A phenylalanine in a loop, with aromatic neighbors on the nearby strands and helices, marks the binding site on this target, a solute-binding protein family 3/N-terminal domain-containing protein from Aerococcus viridans. All structures and binding changes here are predictions of a computational model rather than observations.

Target sequence: MTTAVNFANTPERRESYVYTDNYFYASTGIAVASDDTETNTLEDLAGESVNAVVGSNYAEVLKEYDTDDQIGLEFVESMAVAVANIQSGNVKGYVNGYEELTAQIKNRDLDLRMIDETFGEKPVGFPFKDTEENQQIIADFNAALQTLSEDGTLAEISNEYFGLDITQSKEAE

Starting minibinder: SLEEALEKLEKLDEALEDDDEEALEELIKEFEDSEDAFEQALYLSVKNYDGNPATIKVAMKVFRILLEAREQ

Structure prediction before any mutation:
């Protein structure tokens, strides 16, 4: 089932919605210092600490994938604090959206890199209440999404904003 | 309505361009109470992006294109 990125899910709201086809795939990733060439998997972070923004859903995803609970999570108020902690050596990494972090490292020229591993990939579409009127809206949106996918517009938007093409699932590879 | 949703997308675009987080939060809260199907969809899509500006901009850009295509 396609979900919106970071959509706050209550069972009642999620169960009453129908989604369009997805327009991209969201994943979770971890940034580390750019001179750290040895950290590339979650296993490489065993015994290390990672920052997350307070209230971040990405911290919950990391907890899910760190099945042996070997990575420490420490919460901070902002990405700026996490970047400073990485650069001073106080923590090893910062967990957030893979595509968002990729964009921010480029856009702000941060001295960070993404580790190779990404996790928690999910499709993202637009949610609508399940009514007959909205079913027609979804159908029209899905037809337009197919055109945008086939003519390369979604990939262009993805590359423009993220510097990545996240319109295709890595798991469908 | 479709025209109202398009107008509000323009305001969101301006708030993101100006890096005006307060204006962005106020606009998203305005969508939260809306009974318009498009505004509800936009609200739910962007509400929980954790302040991730590139993700929000992509969602808004795609949503605007879809609205405009349907108008045709």
């Amino acid at each position: 089932m396609t979900t919106a990125v970071n959509f706050a899910n209550t069972p009642e709201r999620r169960e009453s919605y129908v989604y369009t086809d997805n327009y991209f795939y969201a994943s979770t990733g971890i940034a580390v210092a750019s001179d750290d060439t040895e950290t590339n998997t979650l296993e490489d972070l065993a015994g290390e600490s990672v920052n997350a923004v307070v209230g971040s859903n990405y911290a919950e995803v990391l907890k899910e994938y760190d099945t042996d609970d070997q990575i420490g999570l420490e919460f901070v108020e902002s990405m700026a604090v996490a970047v400073a902690n990485i650069q001073s050596g106080n923590v090893k990494g910062y967990v957030n959206g893979y595509e968002e972090l990729t964009a921010q490292i480029k856009n702000r020229d941060l001295d960070l890199r993404m580790i190779d591993e990404t996790f928690g990939e999910k499709p993202v579409g637009f949610p609508f209440k399940d009514t007959e009127e909205n079913q027609q809206i979804i159908a029209d949106f899905n037809a337009a999404l197919q055109t945008l996918s086939e003519d390369g517009t979604l990939a262009e938007i993805s590359n423009e904003y993220f510097g990545l093409d996240i319109t295709q699932s890595k798991e469908a590879e | 309505s479709l025209e109202e949703a398009l107008e509000k997308l323009e305001k969101l675009d301006e708030a993101l361009e100006d890096d005006d987080e307060e204006a962005l939060e106020e606009l998203i809260k305005e969508f939260e109470d809306s009974e318009d199907a498009f505004e509800q969809a936009l609200y739910l899509s962007v509400k929980n992006y954790d302040g991730n500006p590139a993700t929000i901009k992509v969602a808004m850009k795609v949503f605007r294109i879809l609205l405009e295509a349907r108008e045709q």

The 72-residue binder meets the target through helices 3 and 4 and the loop between them. Its Ser45, Val62, Phe63 and Leu66 surround that phenylalanine, the target's Phe126. Every mutation is in the binder, and each candidate is built on and compared with the current lead, initially the starting design.

The first candidate carries A41V, S45W and I65L, and predicted affinity is about unchanged. On helix 3, Val41 keeps alanine's contact with target Phe128, while the much larger Trp45 reaches target Phe7 as well as Phe126. On helix 4, Leu65 still meets target Leu148. The binder's Lys61 loses its salt bridge to target Glu160, which may offset the added packing.

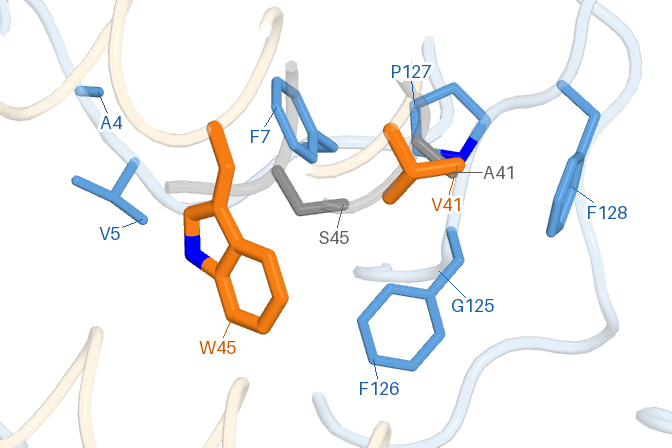
S45W and A41V near target Phe7, Phe126 and Phe128, with old side chains gray, new ones orange and target residues blue. In every panel, a dashed line is a polar contact in that particular model; the text follows the consensus of the predictions, so the two can differ.

L44Y with A54Y is predicted neither to stabilize nor to destabilize the complex. Tyr44 hydrogen-bonds to target Tyr17 but gives up leucine's packing on Phe7 and Pro127. Early in helix 4, Tyr54 trades a backbone hydrogen bond to target Glu100 for broad contact with Tyr23, Phe24, Ile157 and Phe162. The binder shifts, apparently exchanging one fit for a comparable one.

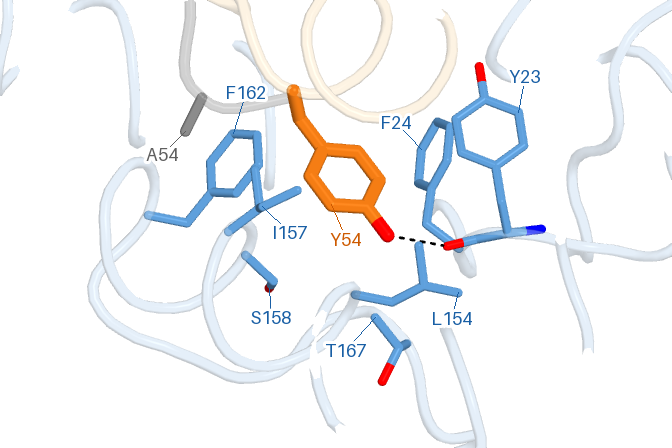
A54Y among target Tyr23, Phe24, Ile157 and Phe162, with the old binder laid onto the new pose.

Next come Y49Q, V62T and I65A, with little expected effect on affinity. Gln49 loses tyrosine's hydrogen bond to target Tyr23, the more polar Thr62 keeps Tyr23 and Phe126 but leaves Leu154, and Ala65 only grazes Leu148. The binder's Leu66 now reaches target Leu148, perhaps compensating.

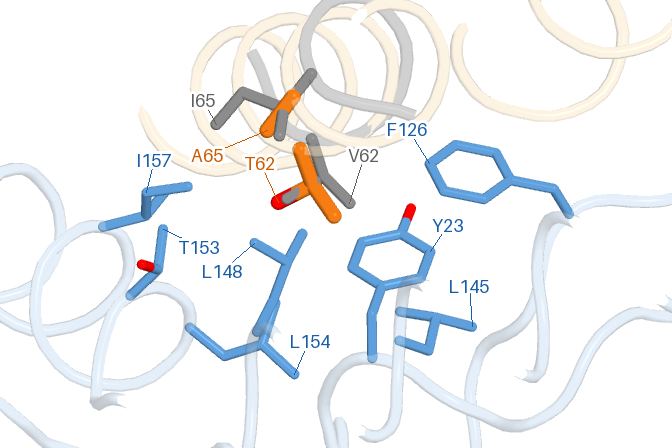
V62T and I65A beside target Tyr23, Phe126, Leu148 and Leu154.

With N48R and T55R, the candidate is predicted to bind about as tightly as the current lead. Arg48 abandons asparagine's hydrogen bonds to target Asn6. Arg55 loses threonine's side-chain hydrogen bond to target Glu100 but keeps the backbone one, and adds a salt bridge to Glu99 and a hydrogen bond to Tyr58. A positive charge suits this acidic patch, though the gains and losses seem to cancel.

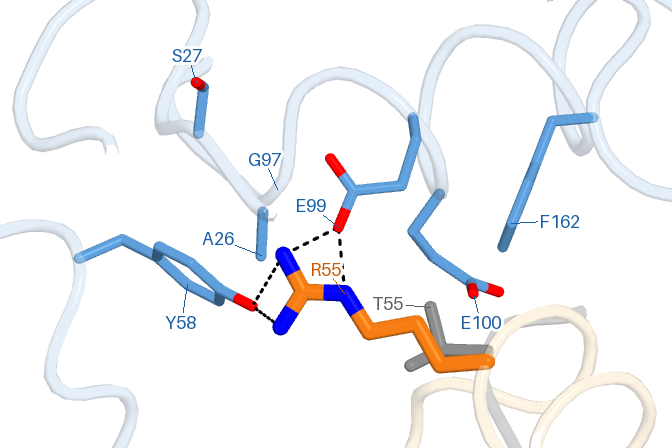
T55R near target Tyr58, Glu99 and Glu100.

A41I, T55Y and F63W together are predicted to destabilize the complex. Ile41 moves from target Phe128 to Phe126 and Pro127, while Trp63 adds contact with Phe128. Tyr55 hydrogen-bonds to target Glu99 but, unlike threonine or arginine, makes no such bond to Glu100. That loss or crowding by the larger side chains could be responsible. The starting design remains the current lead.

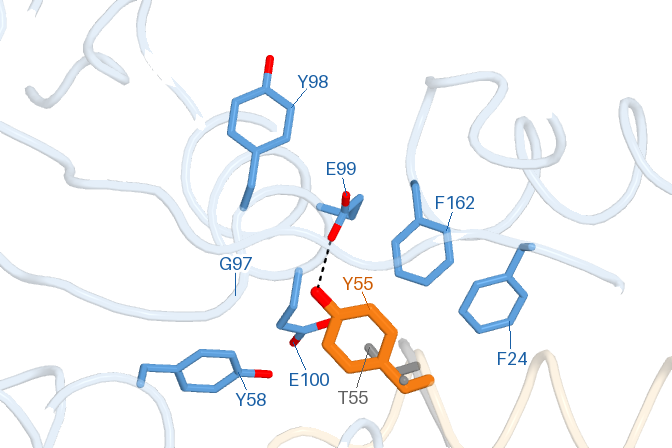
T55Y beside target Phe24, Glu99, Glu100 and Phe162.

The conservative pair L44I and V58L leaves modelled affinity level. Ile44 retains leucine's target partners, Phe7, Tyr17 and Pro127. In helix 4, Leu58 stays against target Phe24, Ile157 and Phe162, exchanging Tyr161 for Tyr23 and Ile166. Both hydrophobic patches seem to accept some variation in shape.

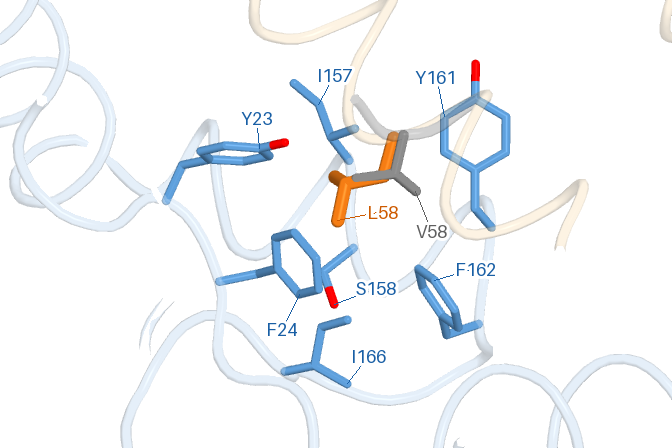
V58L among target Tyr23, Phe24, Ile157 and Phe162.

A candidate combining A37D, V58T and L66D is predicted to bind more weakly. Asp37 gains a hydrogen bond to target Asn134, but Thr58 leaves valine's hydrophobic cluster and rests only on Tyr23. Asp66 loses leucine's packing on target Phe126, Phe141, Ala144 and Leu145 and lies against Asp140, a like charge. The pose shifts, plausibly because the hydrophobic face of helix 4 has become too polar.

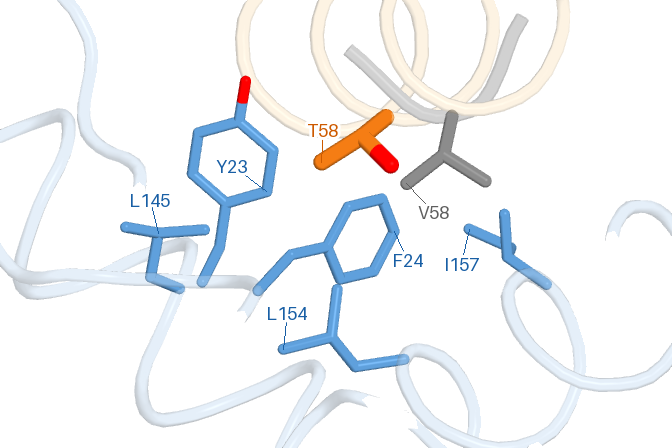
V58T near target Tyr23, Phe24 and Ile157, with the old binder laid onto the new pose.

F38Y, A59M and K61F yield no clear change in predicted binding. Tyr38 packs on target Ile137 and Phe141 as phenylalanine did, and Met59 reaches Phe126, which alanine only brushed. Phe61 swaps the salt bridge to target Glu160 for packing on Leu148 and Thr153. The binder settles differently, and the extra nonpolar contact brings no evident advantage.

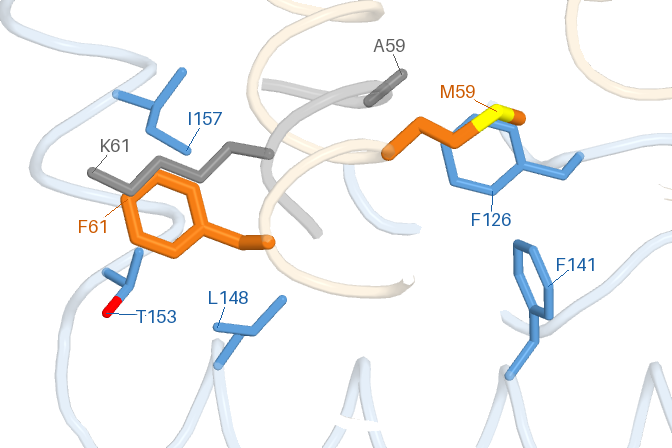
K61F and A59M near target Phe126, Leu148 and Ile157, with the old binder laid onto the new pose.

The helix 3 mutations A37S, S45T and N48E are expected to enhance affinity. Where alanine made only glancing contact, Ser37 packs on target Phe128 and hydrogen-bonds to Asn134. Glu48 replaces the bonds to target Asn6 with a salt bridge to Lys122, while Thr45 sits more loosely on Phe126 than serine did. The new polar pairings may explain the gain, although no mutation is tested alone. This candidate becomes the current lead.

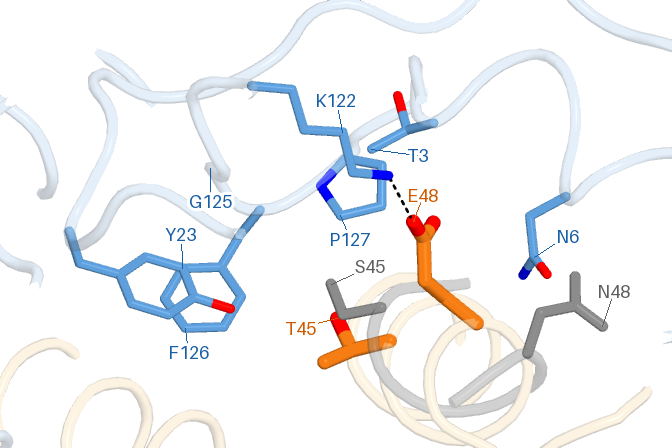
N48E and S45T near target Asn6, Lys122 and Phe126.

After Y49I, V58A and L67I, expected affinity holds steady. Ile49 loses tyrosine's packing on target Val124, and Ile67 keeps leucine's on Phe141. Little Ala58 still meets target Phe24, Tyr161 and Phe162, while the binder's Val62 takes over at Ile157. The Glu48 salt bridge disappears too, suggesting it is not essential.

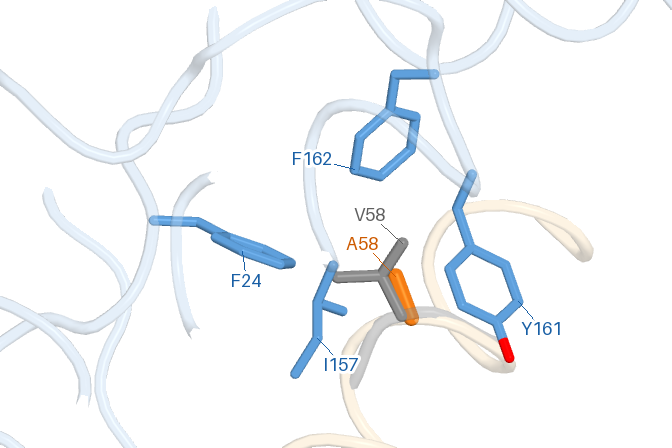
V58A facing target Phe24, Ile157, Tyr161 and Phe162.

Introducing K47Y, P53N and K57V is expected to reduce affinity. Tyr47 hydrogen-bonds to the backbone of target Asn6, where lysine had no stable partner. Asn53 adds a backbone hydrogen bond to target Glu100, and Val57 stays on Tyr161. Binder Thr55 and Val58 lose some packing, but the contacts do not fully explain the result. Removing a proline from the start of helix 4, or lysines near an acidic target, might contribute.

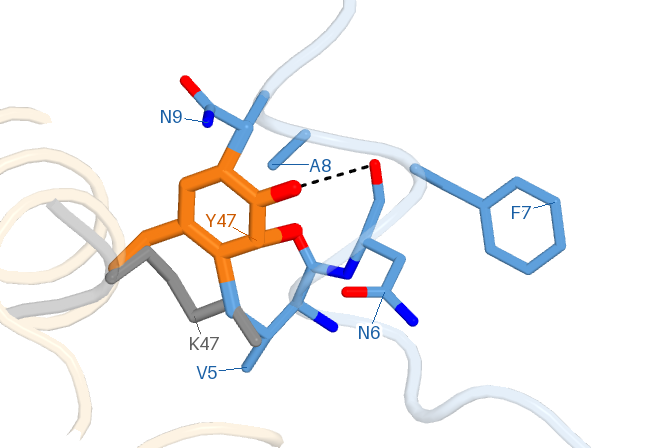
K47Y beside target Val5, Asn6 and Phe7.

F38V, A41V and R70M make no appreciable difference to predicted affinity. Val38 no longer reaches target Ile137 and Phe141, while Val41 extends from Phe128 onto Phe126 and Pro127. Near the end of helix 4, Met70 preserves arginine's packing without its salt bridge to target Asp140, so that charge pair appears dispensable.

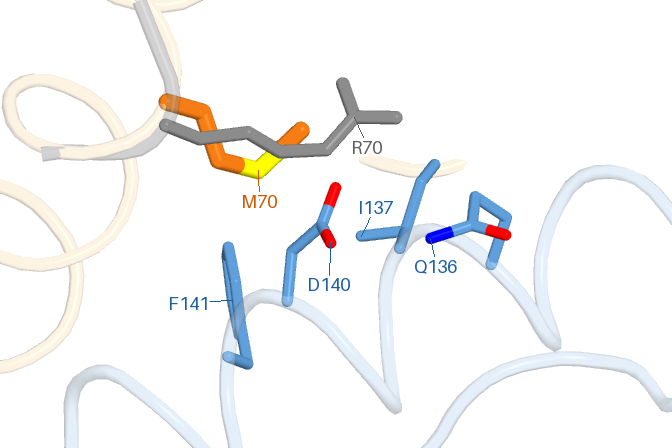
R70M against target Ile137, Asp140 and Phe141.

With V58P and R70I, the binder is predicted to bind more tightly. Pro58 fits against target Phe24, Tyr161 and Phe162, leaving Ile157, and Ile70 packs on Asp140 and Phe141 with no salt bridge. Proline often disrupts helices, but its compact ring may suit these aromatic neighbors. Helix 3 also adjusts: Thr45 meets target Phe126, Glu48 meets Val124, and Tyr49 hydrogen-bonds to Tyr23. Neither mutation can be credited separately, and both pass into the current lead.

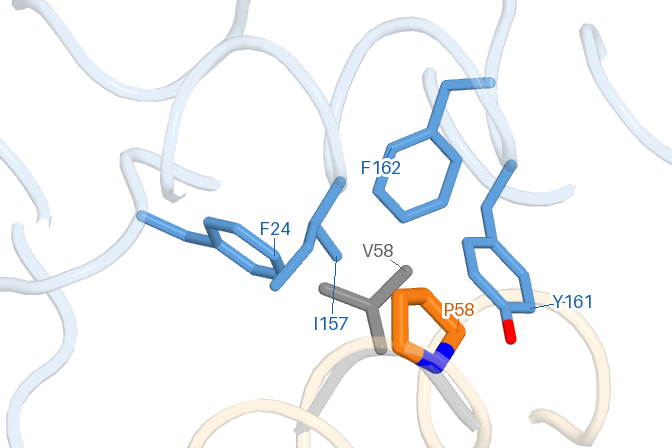
V58P among target Phe24, Tyr161 and Phe162.

F38H plus I70K is predicted to destabilize the complex severely. His38 keeps target Ile137 but loses Phe128 and Phe141, while Lys70 touches Asp140 and Phe141 without forming a salt bridge. Valine at 38 and arginine at 70 were tolerated in earlier designs, so neither the lost ring contacts nor the charge alone is a sufficient explanation. Placing both polar groups by this hydrophobic patch may be the cost.

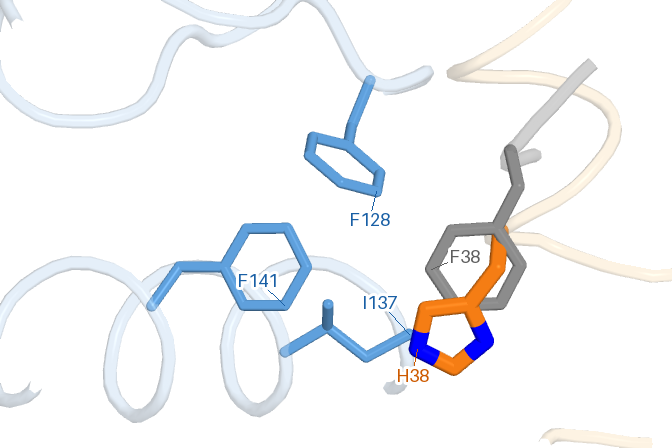
F38H near target Phe128, Ile137 and Phe141.

The candidate with I28W, A41L and K47I is predicted to bind far more weakly. Position 28, in helix 2, has no lasting target contact before or after, so tryptophan may disturb the binder's own packing. Leu41 adds contact with target Phe126, and Ile47 reaches Ala4. Across the interface, binder Asn52 and Ala54 lose hydrogen bonds to target Asn96 and Glu100. Leucine could be wedging the partners apart, but the cause is not isolated.

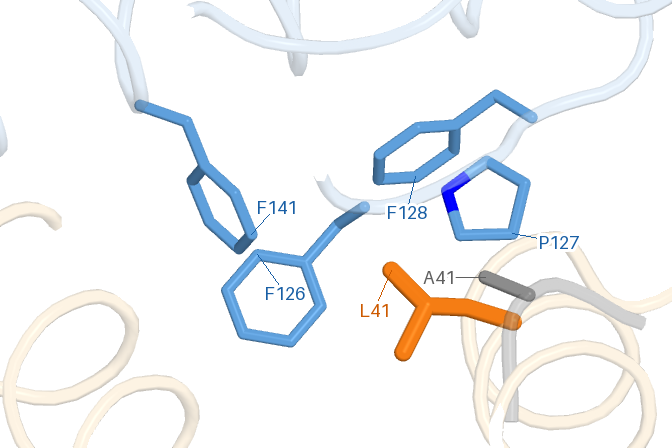
A41L beside target Phe126, Pro127 and Phe128.

The best design overall carries A37S, S45T, N48E, V58P and R70I. It is predicted to bind far more tightly than the start, with a confidently modelled interface.

Final sequence: SLEEALEKLEKLDEALEDDDEEALEELIKEFEDSEDSFEQALYLTVKEYDGNPATIKPAMKVFRILLEAIEQ

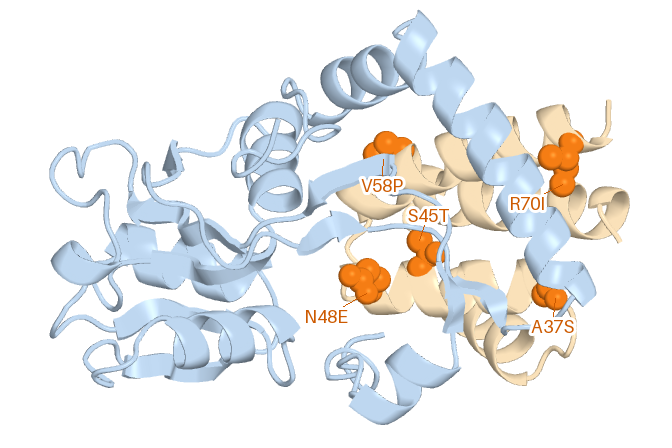
The final complex, with the target pale blue, the binder pale orange and side chains that differ from the start as orange spheres.

The predictions favor a hydrophobic face on helix 4. Binder Val62, Phe63, Leu66 and Leu67 cover the patch around target Phe126 and Phe141, flanked by Phe38 and Ile70, while Leu44 packs by target Phe7 and Tyr17. Position 58 suits a nonpolar side chain, with proline in the best design. Polar groups belong around the edges: binder Ser37 at target Asn134, Tyr49 at Tyr23, Asn52 at Tyr58 and Asn96, and Thr55 at Glu100. Thr45 and Glu48 sit against target Phe126 and Val124.

The warnings all come from combined mutations. The predictions favor keeping alanine or valine at binder position 41, and avoiding polar replacements at 58 and 66 or at 38 and 70 together, as well as bulky aromatics at 28 or 55. Both hydrophobic replacements of Lys47 also occur in candidates with weaker predicted binding. Larger side chains often add contacts on this target without improving predicted affinity.